Target, a CSN8/PSMD8/EIF3K domain-containing protein from Pleistophoridae: MKTSEIENIENKCIESMRNNDLEQFQYNFNMVKHQYNTTKTSVSTFVKACELMILLSTDFLAYLYFLETLDYEDINNEHIMFVLGIERLMTEENVALINQQLGKYKEWDGCIRSIIKALESKDSRFKMEQINVAAEPAEHSPLQTIKDCILFSKNFNKI

Starting minibinder, 63 residues: MLTEEQKKLLRKLINAIKEQGKITGNSEYDKFYKRALKIYQTGRAFKVNFIYFARDLEEFLAQ

Structure prediction before any mutation:
């Protein structure tokens, strides 16, 4: 697919979000999503962020699978970071702070309102399950352990 | 799909965050506990979610 054809479809995705037409967004996104393995445009990361926002509001497992497909250039993008911020607030069940995010990206207000409604109705797709995590013998204080784990994790993330 | 090293790291963090929250009485540790537990339970998107979790936690500790 030519870059100009990709840009045309991406513009239709963006227009669909402005019109709160998620079905039309998904139709156009499904036509372009496979091109992202080889081609990026100036709006590709924003279109990916739109897909993440829709999935976060509708299908949390699909959200996680798509999130894994992001490259490291996408990770630090402001739009991607905003969506990750909403997911964090959902985990904390902080409806008040989620409400405060309305209006920053008007294209996403519909999705954010859907998330708020689901949290207020205690929809099971957003519930955290209590599980037992095996106790580890502690050689150091909890605070020192936290600091050591953070330092150790930086060796995983060096690239 | 967490590696064994990632699982061990998360178990250590989850337990330490829970204990530090008890010691300090600071409810912000409960938020970090929930985030770490979700990464551990889902086992998906570790690279993205852990990076932001670790940055936020480090910033919190520096206050």
């Amino acid at each position: 697919m030519k870059t100009s054809e990709i840009e045309n479809i991406e513009n239709k995705c963006i227009e669909s979000m402005r019109n709160n037409d998620l079905e039309q967004f998904q139709y156009n996104f499904n036509m372009v999503k496979h091109q992202y393995n080889t081609t990026k445009t100036s709006v590709s990361t924003f279109v990916k962020a739109c897909e993440l926002m829709i999935l976060l509001s509708t299908d949390f497992l699909a959200y996680l699978y798509f999130l894994e497909t992001l490259d490291y250039e996408d990770i630090n993008n402001e739009h991607i970071m905003f969506v990750l911020g909403i997911e964090r607030l959902m985990t904390e069940e902080n409806v008040a702070l989620i409400n405060q995010q309305l209006g920053k990206y008007k294209e996403w207000d519909g999705c954010i309102r859907s998330i708020i409604k689901a949290l207020e109705s205690k929809d099971s797709r957003f519930k955290m399950e209590q599980i037992n995590v095996a106790a580890e013998p502690a050689e150091h204080s909890p605070l020192q352990t936290i600091k050591d784990c953070i330092l150790f994790s930086k060796n995983f993330n060096k690239i | 799909m967490l590696t064994e090293e990632q699982k061990k790291l998360l178990r250590k963090l989850i337990n330490a965050i829970k204990e530090q929250g008890k010691i300090t009485g600071n409810s912000e540790y409960d938020k970090f506990y929930k985030r770490a537990l979700k990464i551990y339970q889902t086992g998906r998107a570790f690279k993205v979610n852990f990076i932001y979790f670790a940055r936020d936690l480090e910033e919190f500790l520096a206050q």

The site was largely helical. The binder's first helix lay along the target's Pro142, Ile146 and Cys149. Its second helix met a target loop bearing Met128 and Ile131, and its third covered the target's hydrophobic Leu67, Ile75 and Leu84 and reached Ile150. All structures were computed, and each change in binding reflects a prediction about the interface rather than a measurement.

The first variant, Y40Q, ranked far lower than the starting design. The binder's Tyr40 had rested against the target's Ile131, whereas glutamine found no lasting partner, and the first helix lost its contacts with the target's Val133 and Ala134. The aromatic ring may have helped hold this loop against the binder.

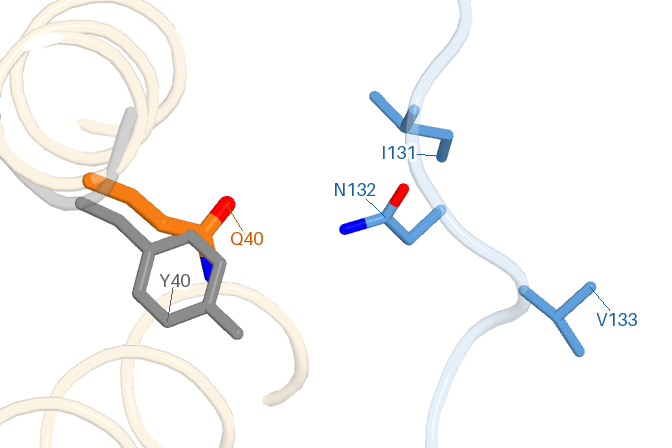
Y40Q near the target's Ile131 and Val133, with the old side chain in gray, the new one in orange and target residues in blue. Throughout, dashed lines are the polar contacts of just the one model drawn; the text counts only contacts that most of the models share.

R35E, Q41K and Y52L together were predicted to be severely damaging. The complex could not be modelled reliably, so the new contacts were unknown. The binder's Arg35 had faced the like-charged target Arg88, Gln41 had hydrogen-bonded to the target's Glu129 backbone, and Tyr52 had covered the target's Ile75, Met81 and Leu84. Any relief of charge repulsion apparently failed to offset the other changes.

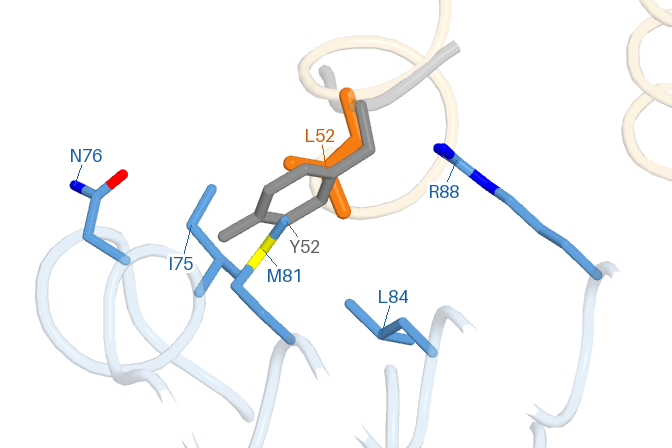
Y52L among the target's Ile75, Met81 and Leu84.

The pair L13M and F50Y was tolerated, leaving the rank about the same. Methionine touched the target's Ile146 and Cys149, as leucine had. Tyrosine stayed against the target's Ser153 and added a hydrogen bond to the Cys149 backbone, without evident benefit. The starting design remained the running best.

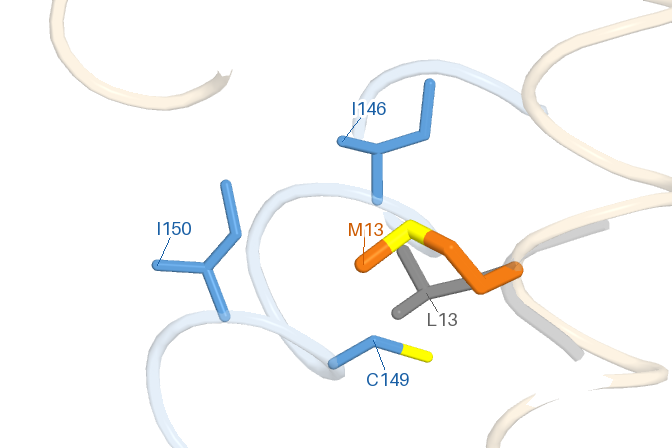
L13M beside the target's Ile146, Cys149 and Ile150.

The calculation strongly disfavored K34Y with L37W, and gave no dependable binding geometry. In the second helix, the binder's Lys34 had only grazed the target, while Leu37 had nestled against the target's Met128 and Ile131. Two large rings may have crowded this loop, although neither was tried alone.

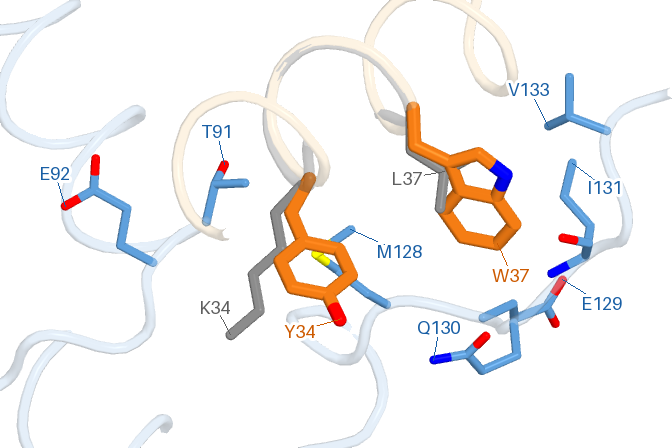
L37W and K34Y laid onto the earlier design's pose, near the target's Thr91, Glu92, Met128 and Ile131.

With R11E and K38R, predicted binding was stronger, and this variant became the running best. Arg38 preserved the lysine's contacts with the target's Phe60 and Thr91, and its longer side chain also reached Met128 and hydrogen-bonded to the Phe126 backbone. Glu11 remained on the target's Val133 but gave up a salt bridge to Glu136. The arginine's reach offered a plausible explanation, though the two effects were not separated.

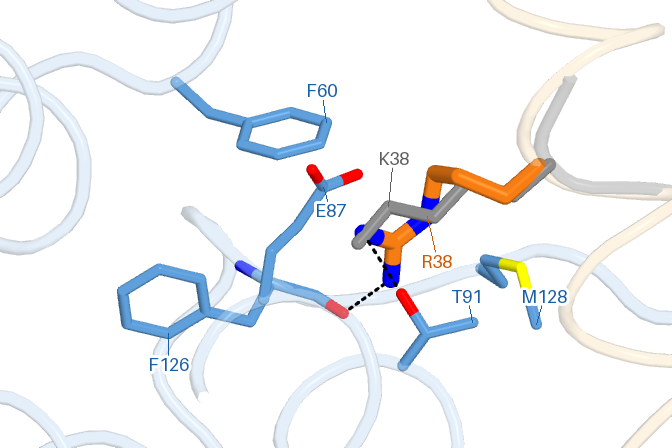
K38R among the target's Phe60, Thr91, Phe126 and Met128.

A variant combining Y29A, F50L and Y52R ranked far below the new running best. The binder's Tyr29 had made only glancing contact, and Leu50 still lay on the target's Ser153 while adding Phe156. Arg52 retained contact with the target's Leu84 but lost the tyrosine's hydrogen bond to the Ile75 backbone. Placing a charge on this hydrophobic patch may have been costly, as may shrinking Tyr29 within the binder.

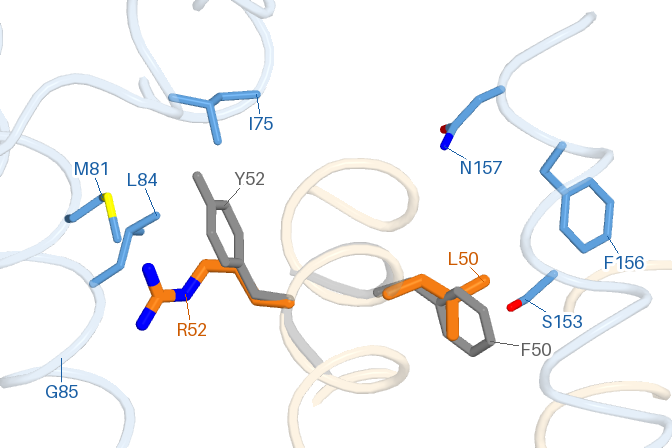
Y52R and F50L with the target's Ile75, Met81, Leu84, Ser153 and Phe156.

Predicted binding was also much weaker with Y33W, L37F and V48I. Ile48 met the same target residues as valine, Leu67, Ile75 and Leu84, and Phe37 spread across the target's Met128, Glu129 and Ile131. Trp33, however, lost the tyrosine's hydrogen bond to the Ile131 backbone, and other binder contacts with the target's Phe126 and Val133 disappeared. The added bulk may have unsettled the loop.

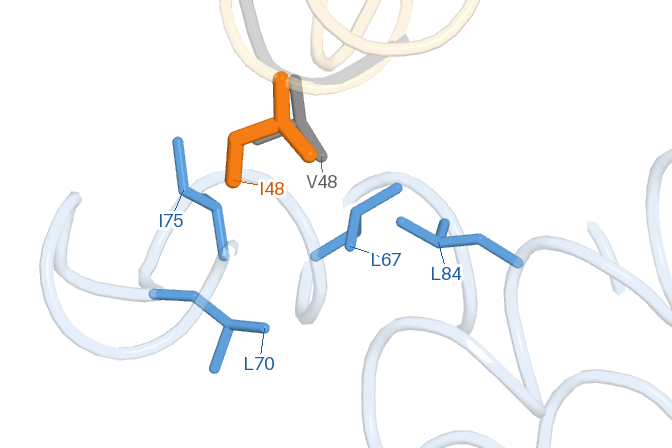
V48I against the target's Leu67, Leu70, Ile75 and Leu84.

The single replacement Y52F was predicted to be advantageous and was carried forward. Removing the hydroxyl sacrificed the hydrogen bond to the target's Ile75 backbone, but the ring now lay against Ile75 and Met81 as well as Leu84. Close nonpolar contact seemed to be worth more here than that bond.

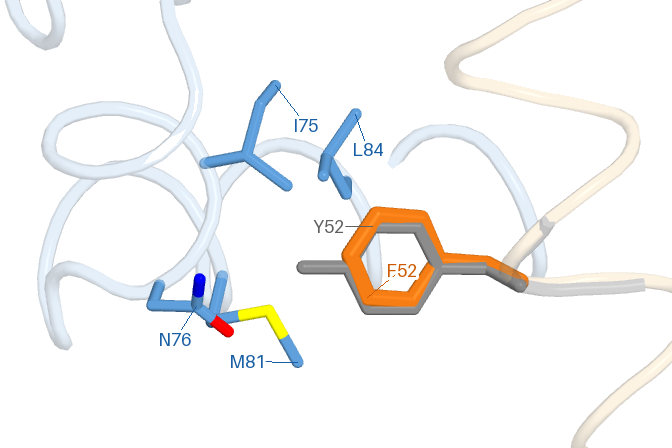
Y52F among the target's Ile75, Asn76, Met81 and Leu84.

Q20G was heavily disfavored. In the first helix, the binder's Gln20 had leaned on the target's Leu143 and Ile146 and hydrogen-bonded to the Leu143 backbone, whereas glycine merely brushed Pro142. Removing the side chain probably left a gap, and glycine's flexibility may also have loosened the helix.

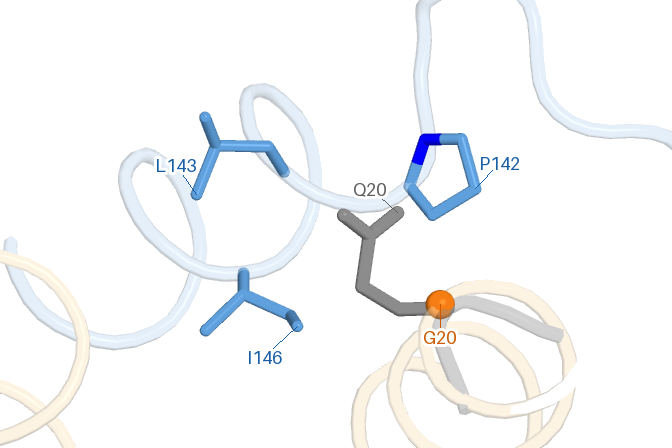
Q20G beside the target's Pro142, Leu143 and Ile146.

L9I, K31L and N49R jointly ranked higher, giving a new running best. The binder's Asn49 had hydrogen-bonded to the target's Glu87; arginine formed a salt bridge there and laid its aliphatic stem along Leu64 and Leu67, suiting both the charged and the nonpolar parts of that surface. Ile9 shifted from the target's Cys149, Ser153 and Phe156 to Phe152, and Leu31 stayed on the target's Glu92. The gain could not be assigned to any one replacement.

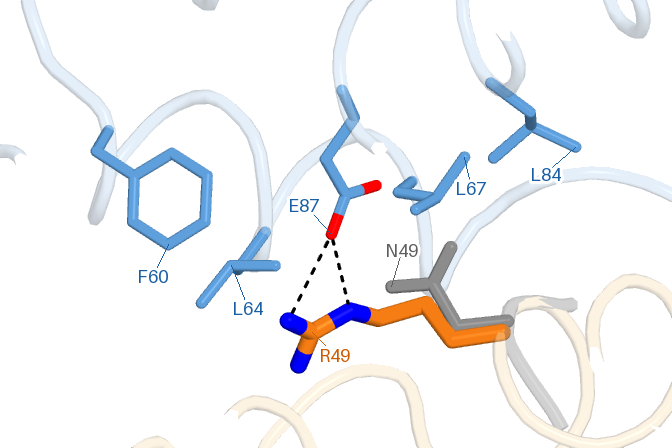
N49R with the target's Leu64, Leu67 and Glu87.

The calculation favored A45G with F53L, and both were retained. Gly45, in the binder loop before the third helix, kept the backbone hydrogen bond to the target's Glu68 but lost alanine's contact with Leu67. Neither residue at position 53 consistently touched the target. These local contacts did not explain the improvement.

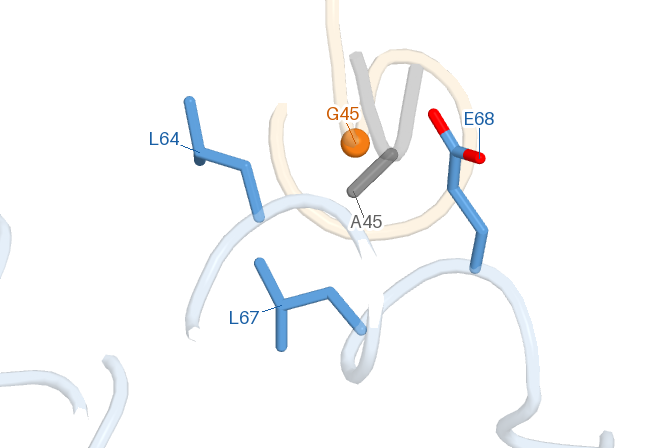
A45G near the target's Leu64, Leu67 and Glu68.

The combination I9H, K34G and F46L ranked far lower, and its placement on the target was uncertain. It removed the binder's Ile9 from the target's Cys149 and Phe152, along with the salt bridge between the binder's Lys34 and the target's Glu93. Phe46 had made no regular contact. A polar ring on a nonpolar surface or a glycine within a helix could each have contributed.

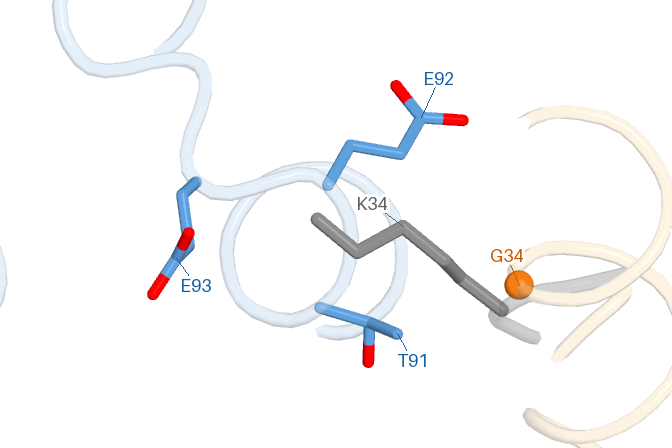
K34G laid onto the earlier design's pose, near the target's Thr91, Glu92 and Glu93.

Q20L with E58K left predicted binding about level, and neither was adopted. Leu20 lacked glutamine's hydrogen bond but rested on the target's Pro142 and Leu143. Set beside the glycine result, this suggested that filling the space mattered more than the bond. Lys58 stayed on the target's Ile150, exchanging a salt bridge with the target's Lys154 for a like-charge encounter at no evident net cost.

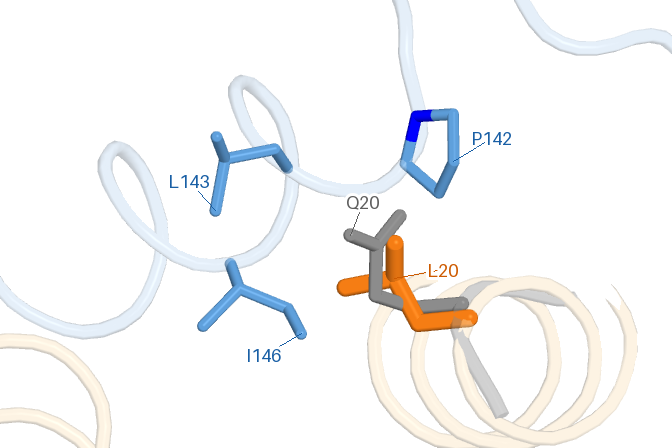
Q20L beside the target's Pro142, Leu143 and Ile146.

Predicted binding was weaker for R49H with F50W. His49 hydrogen-bonded to the target's Glu87 but lacked arginine's salt bridge and its reach to Leu64. Trp50 added the target's Cys149 and Phe156 to existing contacts with Phe152 and Ser153, so broader coverage did not ensure a better rank. Either replacement could have been responsible.

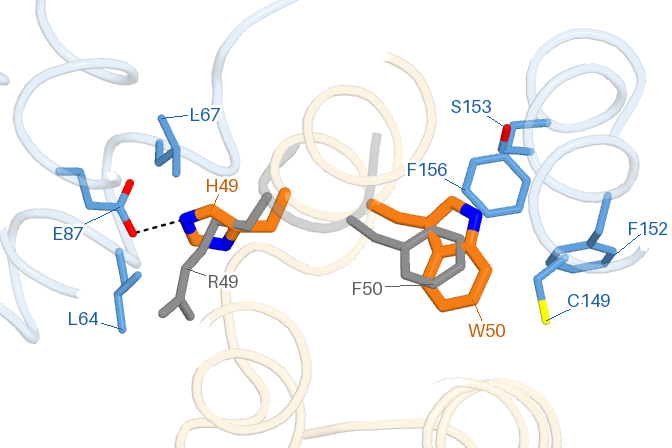
R49H and F50W with the target's Leu64, Leu67, Glu87, Phe152, Ser153 and Phe156.

Restoring three starting residues through E11R, R38K and R49N was tolerated, with no real change in rank, and the running best stood. Arg11 recovered its salt bridge to the target's Glu136. Lys38 traded bonds to the target's loop backbone for contact with Phe60 and a hydrogen bond to Thr91, while Asn49 hydrogen-bonded to the target's Glu87. Gains and losses may have balanced, but neither Arg38 nor Arg49 appeared indispensable.

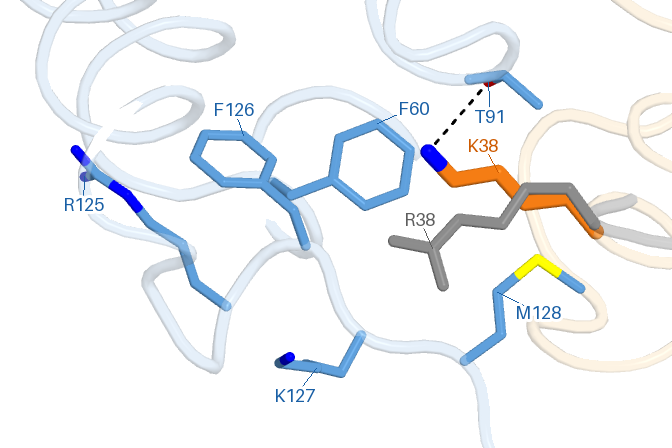
R38K among the target's Phe60, Thr91, Arg125, Lys127 and Met128.

R38K with V48A likewise ranked about the same and was not kept. Lys38 lay on the target's Phe60 and Thr91, without arginine's hydrogen bonds to the Arg125 and Lys127 backbone. Of the target's Leu67, Leu70, Ile75 and Leu84, alanine reached only Ile75. The contacts did not explain why these losses cost so little.

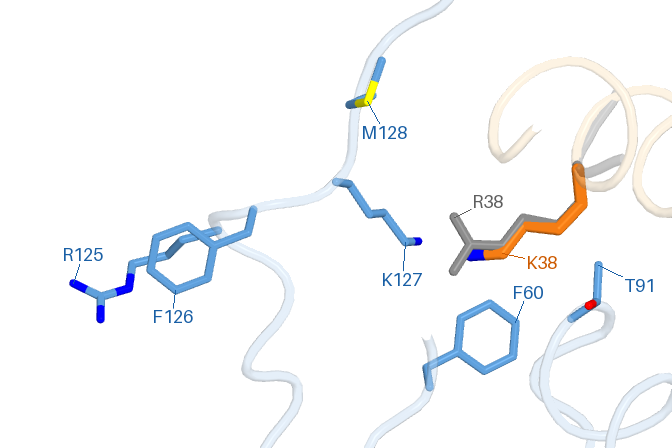
R38K near the target's Phe60, Thr91 and the stretch from Arg125 to Met128.

The best design overall was the variant that introduced A45G and F53L, which also carried L9I, R11E, K31L, K38R, N49R and Y52F. It ranked far higher than the start, and its interface was predicted with confidence.

Final sequence: MLTEEQKKILEKLINAIKEQGKITGNSEYDLFYKRALRIYQTGRGFKVRFIFLARDLEEFLAQ

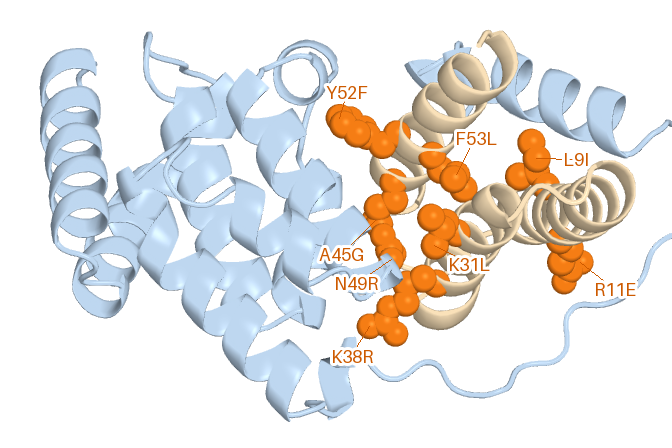
The whole final complex, with the target in pale blue, the binder in pale orange and side chains that differ from the start as orange spheres.

For this target, the predictions favored a binder with close nonpolar contacts along all three helices. The clearest preferences were for phenylalanine over tyrosine at binder position 52, against the target's Ile75, Met81 and Leu84; tyrosine over glutamine at 40, beside the target's Ile131; and a space-filling glutamine or leucine at 20, against the target's Leu143. Hydrophobic residues at binder positions 9, 13 and 57 covered the target helix from Ile146 to Phe152. Arginine or lysine served at 38, near the target's Thr91, and arginine or asparagine at 49, facing the target's Glu87.

The calculation disfavored glycine at 20 and glutamine at 40. With less certainty, because the replacements came in groups, it also argued against leucine or arginine at 52, glycine at 34, and larger rings at 33, 34 and 37 beside the target's Met128–Ile131 loop.